# Design review: a minibinder against Holdemania adenosylhomocysteine nucleosidase

Target, adenosylhomocysteine nucleosidase from Holdemania (possibly a single domain of it): MKQKIGSIAAADDEIQPLIAQMQIEKTEEAAMLKLIEGTWQGQSITAVRCGVGKVNAALATQLLIDKQVSAVIMIGTAGALDPNLRIGDVIIIERCTYHDVDHSGVLIHYHPYMKDLWFLSDPDLVHLAERAAGQGNGEGKIRTGRGVSGDQFIDQAGRSSIIEKFNPDCVDMESAAVAHVCYVNQIPFLALRAISDTPHQSGSKAYHQNSSWAALQALTLLERMMGELGENRPE

Starting design, an 84-residue minibinder: HDDDDDREEARQTAKELWRRFKQLQKGFNPPDNDRFNEAFALLLEYMSELAKLIFGDDDDDDDDRRARIRELAAQIQKLFEELE

The predicted pose of the binder on its target:
């Protein structure tokens, strides 16, 4: 059976270059979302722009899984929490969790009864992303790390408590929700998150330009991964 | 009726522009060059307009969108030639 990748991003500029390049076979609307099925870089892709935040990401992820994707890969931007990260750096999310879910471990003691708070990315997808990063001469620009997600944009004031509690590399608003849905459905998960803001950045216009450029760095890594999945074919 | 041909041509152009952009950004990372940033902004607009055309959105005239897509491609190609 051919691998079918569910590709998910929150915002237009995070996934539109992929969609623009896809050979589209089918478009379906569900829950106000457009699911775009086709091929990109020789791979079967179902793409969706899910919107911002945990509920939007979770809903879209379940729709992708209902389309029988064999894996879900999220791309997008994130805020840096490690002071050594620079705008445009890409984090291969090896594990992620929520920063805004109850401290008592409600996901451990109630459905889905997790072993700990961290959702693990699929190790084969992580290794594929790491190989793809090596092709791009990945010195200091792409690294494997930890993410946290929550339903609030985390400004400078909110970062210190998250860092103290979780010691993450980056923060976003979707990755843990995508991982959560993949976990309960037993679907391989990965997220690629490019740094669009750092602890000392200011000015929303600067962040908008940086965000778009950063988003393309995550997409570029996904493209390399799709190339790695391609076998030597005469086409 | 050449909708599919126009979309396929624009998609092939998108692939070419994307490949060239990725090569260019090796010399402009971080993107501190005003001309590179202009080309990048136009590339983003190209991809957005093409995605809207693929979705079949009837909010705007498709002929105007196709004309804008061709105009953007020409502007991007010219900027890429200057930057290469």
């Amino acid at each position: 059976m051919k691998q079918k990748i569910g590709s998910i991003a929150a915002a237009d500029d995070e996934i539109q270059p992929l969609i623009a390049q896809m050979q589209i076979e089918k478009t379906e609307e569900a829950a106000m979302l457009k699911l775009i099925e086709g091929t990109w870089q020789g791979q079967s892709i179902t793409a969706v722009r899910c919107g911002v935040g945990k509920v939007n990401a979770a809903l879209a992820t379940q729709l992708l899984i209902d389309k029988q994707v064999s894996a879900v890969i999220m791309i997008g931007t994130a805020g840096a929490l490690d002071p050594n990260l620079r705008i445009g750096d890409v984090i291969i999310i090896e594990r992620c969790t929520y920063h805004d879910v109850d401290h008592s471990g409600v996901l451990i003691h109630y459905h889905p009864y997790m072993k700990d708070l961290w959702f693990l990315s699929d190790p084969d997808l992580v290794h594929l992303a790491e190989r793809a990063a090596g092709q791009g001469n990945g010195e200091g620009k792409i690294r494997t790390g930890r993410g946290v997600s929550g339903d609030q944009f985390i400004d400078q004031a909110g970062r210190s408590s998250i860092i103290e509690k979780f010691n993450p590399d980056c923060v976003d608003m979707e990755s843990a929700a995508v991982a959560h849905v993949c976990y309960v459905n037993q679907i391989p998960f990965l997220a690629l998150r490019a740094i669009s803001d750092t602890p000392h950045q200011s000015g929303s216009k600067a962040y908008h330009q940086n965000s778009s450029w950063a988003a393309l760095q995550a997409l570029t890594l996904l493209e390399r991964m799709m190339g790695e999945l391609g076998e030597n074919r005469p086409e | 009726h050449d909708d599919d041909d126009d979309r396929e041509e624009a998609r092939q152009t998108a692939k070419e522009l994307w490949r060239r952009f990725k090569q260019l950004q090796k010399g402009f990372n971080p993107p501190d060059n005003d001309r590179f940033n202009e080309a990048f902004a136009l590339l983003l607009e190209y991809m957005s307009e093409l995605a809207k055309l693929i979705f079949g959105d009837d909010d705007d005239d498709d002929d105007d969108r196709r004309a804008r897509i061709r105009e953007l491609a020409a502007q991007i190609q010219k900027l890429f030639e200057e930057l290469e």

The site centres on two helical stretches of the target, one running from Gln16 to Gln21 and the other from Ser212 to Glu223. The strand residues Gln23, Ile24, Lys34, Ile36 and Arg49 lie along one edge. The binder meets this surface with its first two helices and the loop between them.

All structures and effects described here come from structure prediction, and no binding has been measured. Each mutant is compared with the reference, meaning the best design so far, which is initially the starting design.

## 1. Leu50 to Tyr

Leu50 to Tyr is flagged for a large drop in predicted affinity. In the reference, this leucine on the binder's second helix rests against target Ala20. Tyrosine keeps that contact, but binder Met47 loses target Pro17 and Ala20, and binder Ile54 loses target Ile24. Binder Leu44 gains a contact with target Ser212.

The long, rigid side chain may take up more room than is available, disturbing its neighbours along the helix. The mutation is dropped.

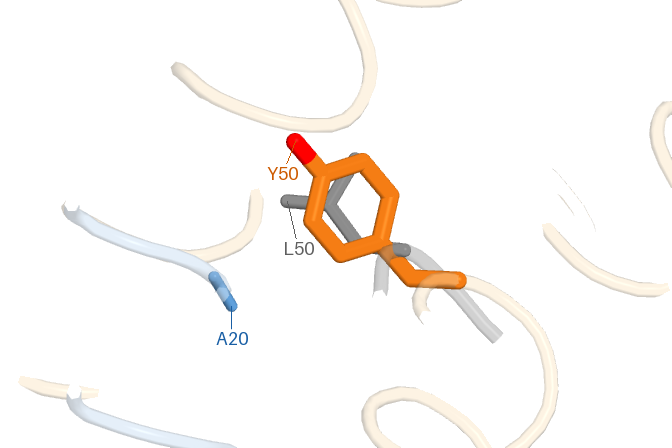
Binder Leu50 to Tyr beside target Ala20, with the old side chain in gray, the new one in orange and the target in blue. The close-ups each come from a single predicted structure, whose polar contacts are dashed; only those that persist from model to model count as bonds in the text.

## 2. Arg11 to Val

Arg11 to Val appears detrimental to predicted binding. From the binder's first helix, arginine donates a hydrogen bond to the backbone of target Gln21 and lies against Gln21 and Gln23. Valine retains only the packing with Gln21.

A short hydrocarbon side chain has neither arginine's reach nor its donor groups, which probably accounts for the loss. Arg11 stays.

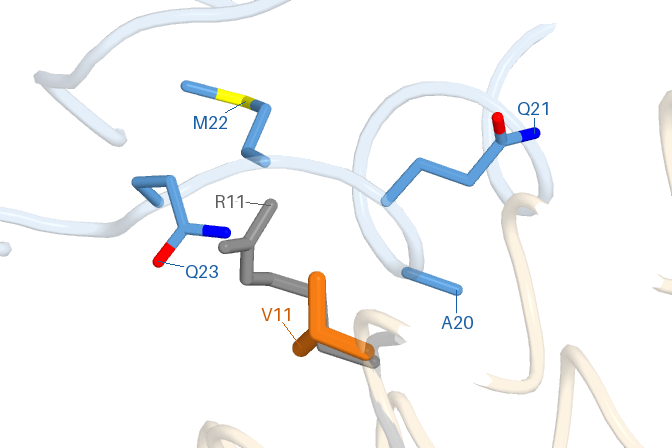
Binder Arg11 to Val, with target Ala20, Gln21, Met22 and Gln23.

## 3. Lys22 to Ala

When Lys22 to Ala is introduced, the modelled complex with the target is weaker. Lysine, also on the binder's first helix, forms a salt bridge with target Glu223. Alanine cannot replace it and only grazes target Glu139.

Although alanine suits a helix well, the charge pair seems to be worth more here. The reference keeps Lys22.

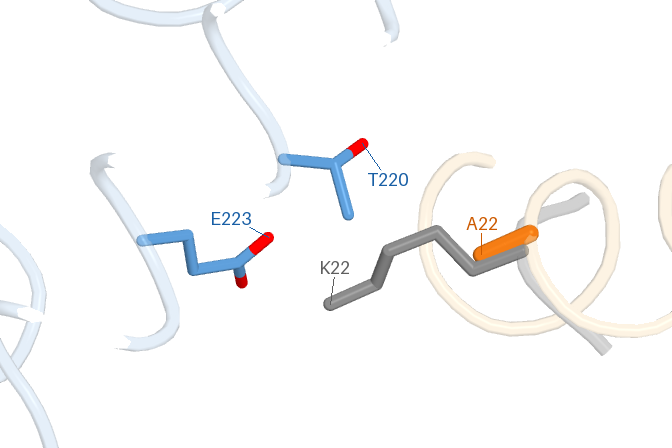
Binder Lys22 to Ala, with target Thr220 and Glu223.

## 4. Leu50 to Phe

Predicted affinity falls steeply with Leu50 to Phe. The ring sits against target Ala20 as leucine does, but contacts fail elsewhere. Binder Arg11 loses its hydrogen bond and packing with target Gln21, and binder Phe55 parts from target Arg49.

Phenylalanine lacks tyrosine's hydroxyl and also fares very poorly, so the bulky six-membered ring they share is the likelier problem. The mutation is set aside.

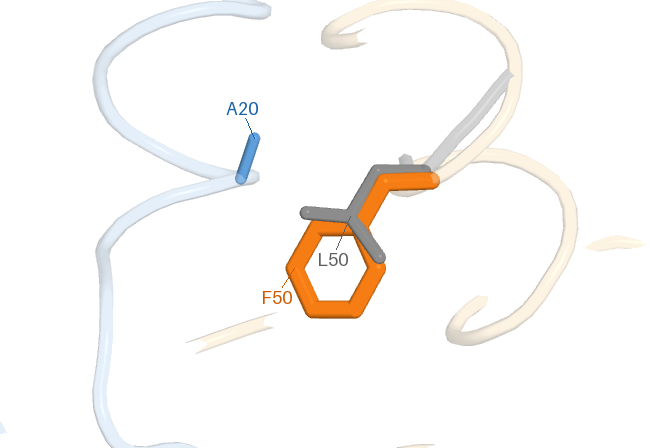
Binder Leu50 to Phe beside target Ala20.

## 5. Lys15 to Arg

Lys15 to Arg appears to harm binding in the prediction. Lysine lies against target Gln21, one helical turn from binder Arg11. The new arginine keeps this contact and adds a hydrogen bond to the Gln21 backbone. Arg11, however, loses its own bond to that backbone, along with its packing against target Gln21 and Gln23.

The arginines may be competing for the same spot, so that a local gain displaces a more useful interaction. Lys15 is retained.

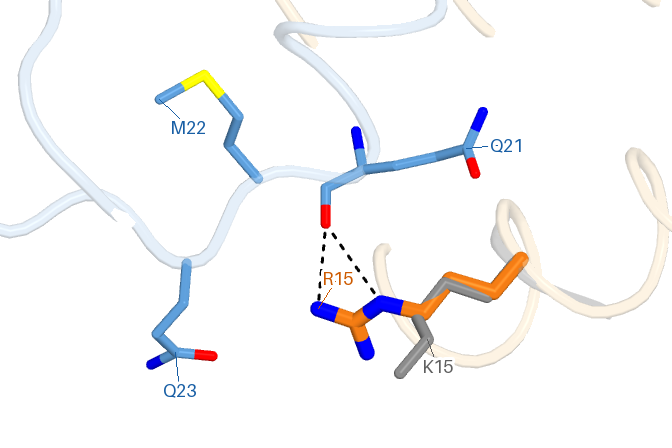
Binder Lys15 to Arg, with target Gln21, Met22 and Gln23.

## 6. Gln25 to Lys

With Gln25 to Lys in place, the complex is predicted to be weaker. Glutamine, late in the binder's first helix, hydrogen-bonds to target Trp213 and Gln217. Lysine keeps the bond to Gln217 but merely leans on Trp213. It also forms a salt bridge with target Glu139, while binder Asn29 gains a hydrogen bond to the Glu139 backbone.

An amide can both donate and accept hydrogen bonds, whereas lysine's charged amine only donates. The lost bond to Trp213 may matter more than the new links to a potentially mobile target loop. Gln25 stays.

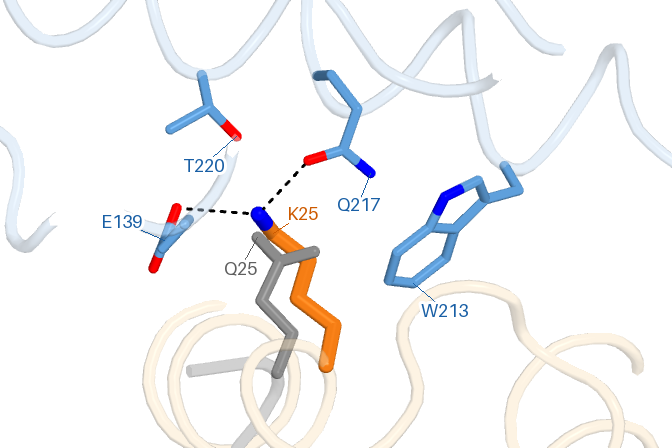
Binder Gln25 to Lys, with target Glu139, Trp213, Gln217 and Thr220.

## 7. Asn29 to Leu

Asn29 to Leu registers as essentially flat in predicted affinity. In the loop after the binder's first helix, asparagine touches target Trp213. Leucine does the same and also reaches target Glu139.

The position seems to accept either a polar or a nonpolar side chain, and placing hydrocarbon beside a glutamate brings no evident reward. The reference is unchanged.

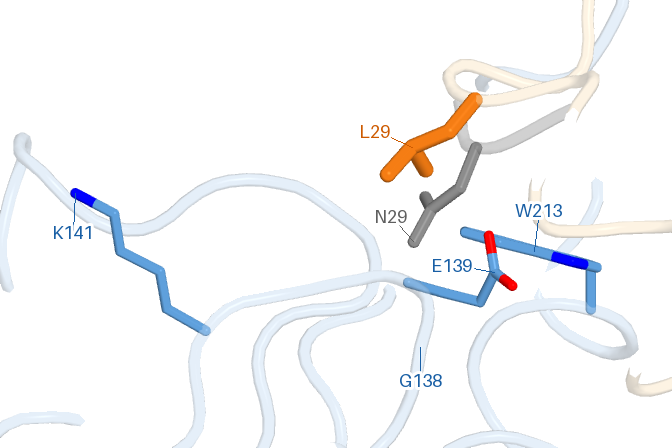
Binder Asn29 to Leu, with target Gly138, Glu139, Lys141 and Trp213.

## 8. Ser48 to Pro

Ser48 to Pro appears severely detrimental to predicted binding. Serine only brushes target Gln16, yet with proline the prediction cannot settle on a reliable placement of the binder, so no new contacts can be assigned.

Proline has no backbone NH to donate and tends to kink a helix. Here it probably distorts the binder's second helix, which presents Phe40, Leu44, Met47 and Phe55 to the target. The mutation is discarded.

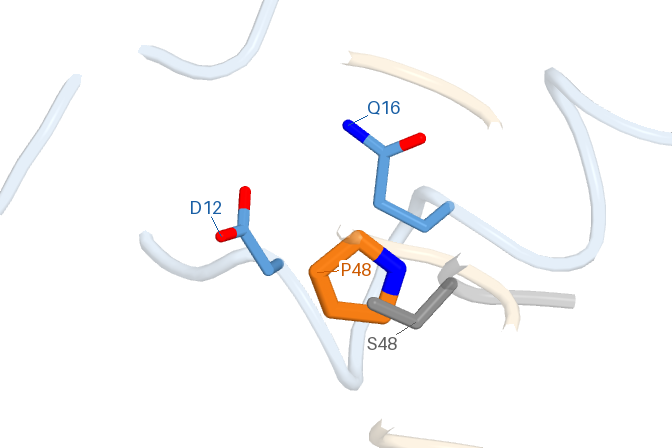
Binder Ser48 to Pro, with target Asp12 and Gln16.

## 9. Asn37 to Ser

When Asn37 is replaced by Ser, the computed complex is weaker. Asparagine, early in the binder's second helix, makes a glancing contact with target Gln209. The shorter serine has no consistent contact with the target.

So marginal a contact does not clearly explain the decline. The reference keeps Asn37.

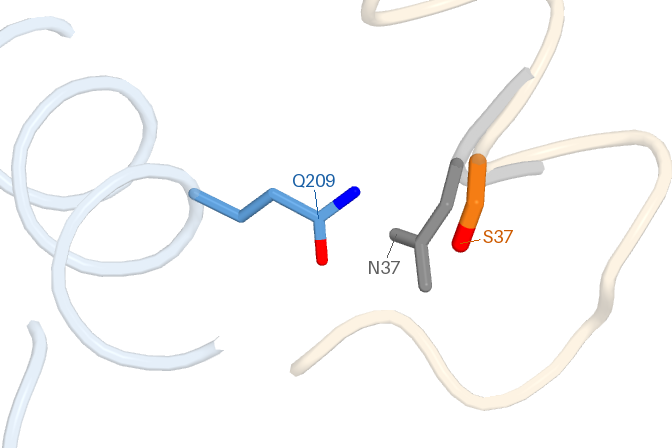
Binder Asn37 to Ser near target Gln209.

## 10. Leu50 to Glu

Leu50 to Glu is marked down for predicted affinity. Where leucine sits against target Ala20, glutamate hardly reaches it, and the binder shifts on the target. Binder Arg11 leaves target Gln21 and Gln23, instead hydrogen-bonding to the backbone of target Ile19 and Ala20 and lying against Ala20.

Alanine's methyl group offers nothing to offset the cost of taking a carboxylate out of water, which may be why the binder moves. This mutation is not carried forward.

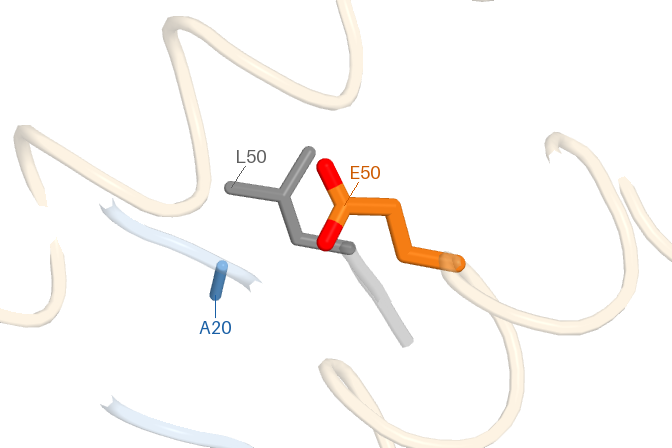
Binder Leu50 to Glu beside target Ala20.

## 11. Arg11 to Tyr

Arg11 to Tyr looks strongly unfavorable for modelled binding. Tyrosine spreads across target Gln21, Met22 and Gln23 but does not reproduce arginine's hydrogen bond to the Gln21 backbone. Binder Lys15 also loses Gln21, while binder Asp57 gains a salt bridge with target Lys34.

Both valine and tyrosine forfeit the backbone bond, suggesting that this position needs a long, flexible donor. The stiff ring may additionally crowd Lys15, which could explain the larger penalty. Arg11 remains.

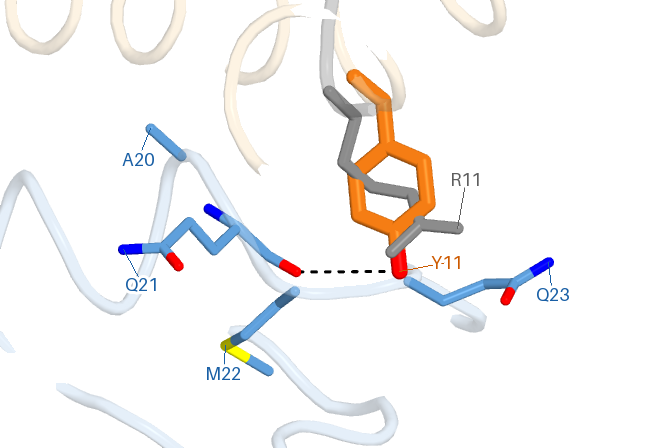
Binder Arg11 to Tyr, with target Ala20, Gln21, Met22 and Gln23.

## 12. Leu50 to His

When Leu50 to His is introduced, the predicted complex with the target is tighter. Histidine keeps leucine's contact with target Ala20, and binder Ala14 now meets Ala20 too. Binder Met47 trades Ala20 for target Gln16, and binder Leu44 gains target Ser212.

Histidine's ring is smaller than those of phenylalanine and tyrosine and, unlike glutamate, is usually uncharged. It may therefore fit without crowding or burying a charge. The contacts only partly explain its advantage over leucine, since the tyrosine mutant also gains the Ser212 contact. This mutant becomes the reference.

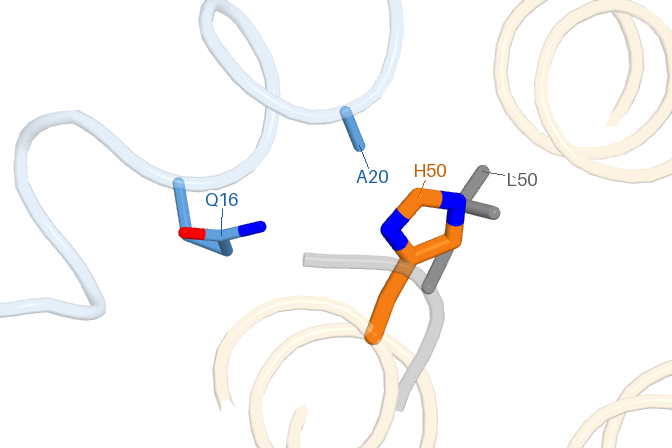
Binder Leu50 to His, with target Gln16 and Ala20.

## 13. Met47 to Phe

Predicted affinity goes up with Met47 to Phe. In the His50 reference, this methionine on the binder's second helix lies against target Gln16 and Pro17. Phenylalanine gives up Gln16 and covers Pro17 and Ala20, while binder Phe21 gains a contact with target Trp213.

Aromatic faces pack well against proline rings, and phenylalanine has less flexibility to lose on binding than methionine. Both properties plausibly help on this nonpolar patch. The new reference carries Phe47 together with His50.

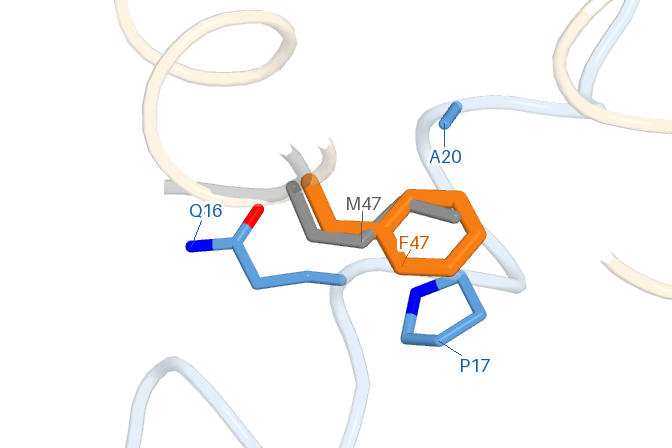
Binder Met47 to Phe, with target Gln16, Pro17 and Ala20.

## 14. Asp57 to Glu

Asp57 to Glu appears inconsequential for predicted binding. The position lies in the loop after the binder's second helix, and neither side chain holds a lasting contact with the target. Elsewhere, binder Lys22 loses its packing against target Glu223, with no evident cost.

The extra methylene preserves the charge but secures no salt bridge to nearby target Lys34 or Arg49. Asp57 stays.

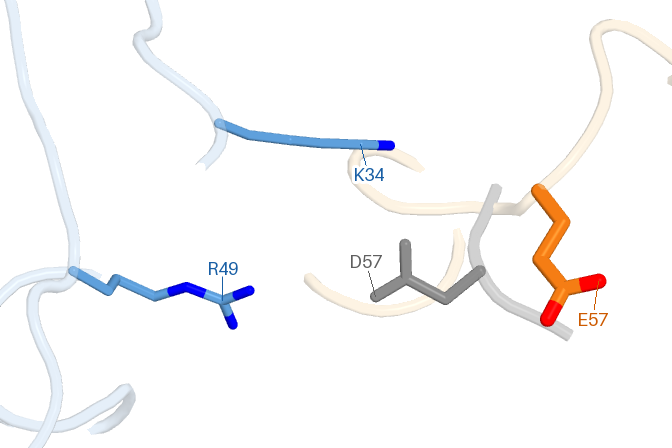
Binder Asp57 to Glu, with target Lys34 and Arg49.

## 15. Lys78 to Glu

With Lys78 changed to Glu, the modelled complex is practically no different. The residue belongs to the binder's third helix, and neither lysine nor glutamate engages the target.

The charge reversal is probably too far from the interface to matter. The reference keeps Lys78.

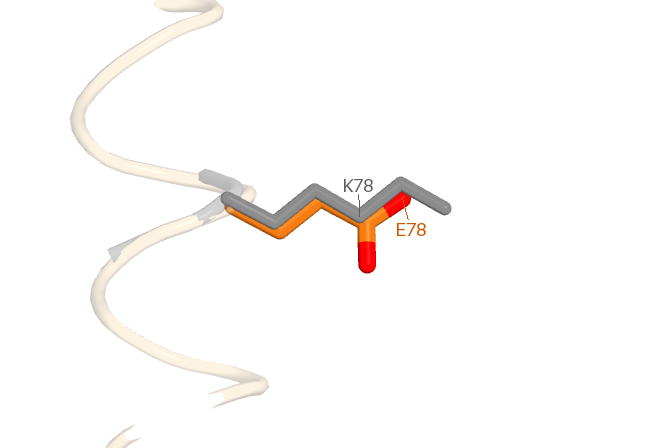
Binder Lys78 to Glu, with no target residue near enough to be drawn.

## What the target wants from a binder

The best design overall carries Leu50 to His and Met47 to Phe. It is predicted to bind far better than the starting design, and its interface is modelled with confidence.

Final design: HDDDDDREEARQTAKELWRRFKQLQKGFNPPDNDRFNEAFALLLEYFSEHAKLIFGDDDDDDDDRRARIRELAAQIQKLFEELE

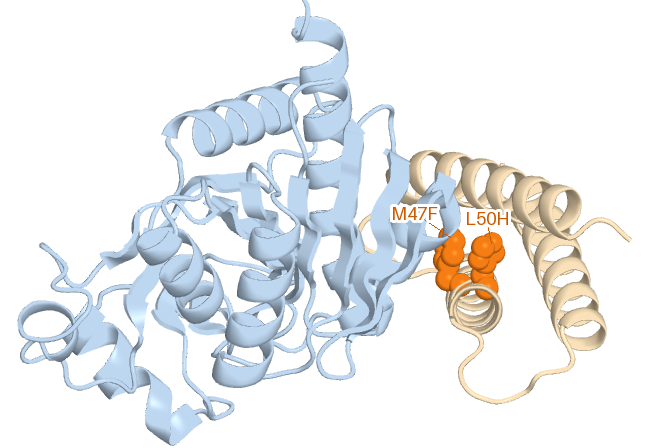
The whole final complex, with the target in pale blue, the binder in pale orange and the side chains that differ from the start as orange spheres.

The predictions favor an aromatic, largely nonpolar centre. Binder Trp18 spans target Pro17, Gln21, Leu216 and Leu219 and hydrogen-bonds to Glu223. Binder Phe21 and Phe40 cover target Trp213 and Leu216, while binder Ile54 and Phe55 meet the patch around target Ile19, Ile24 and Ile36. None of these binder residues is mutated here, so their importance is inferred from contacts alone.

Around target Pro17 and Ala20, the preferred binder pairing is phenylalanine at 47 and the compact histidine at 50, although Phe47 is tested only alongside His50. The polar contacts worth preserving are binder Arg11 to the backbone of target Gln21, binder Lys22 to target Glu223, and binder Gln25 to target Trp213 and Gln217. Binder Lys15 and Asn37 also outperform their replacements, whereas positions 29, 57 and 78 tolerate the mutations tried.

The predictions disfavor six-membered rings or glutamate at binder position 50, proline within the second helix, and new polar contacts that come at the expense of established ones.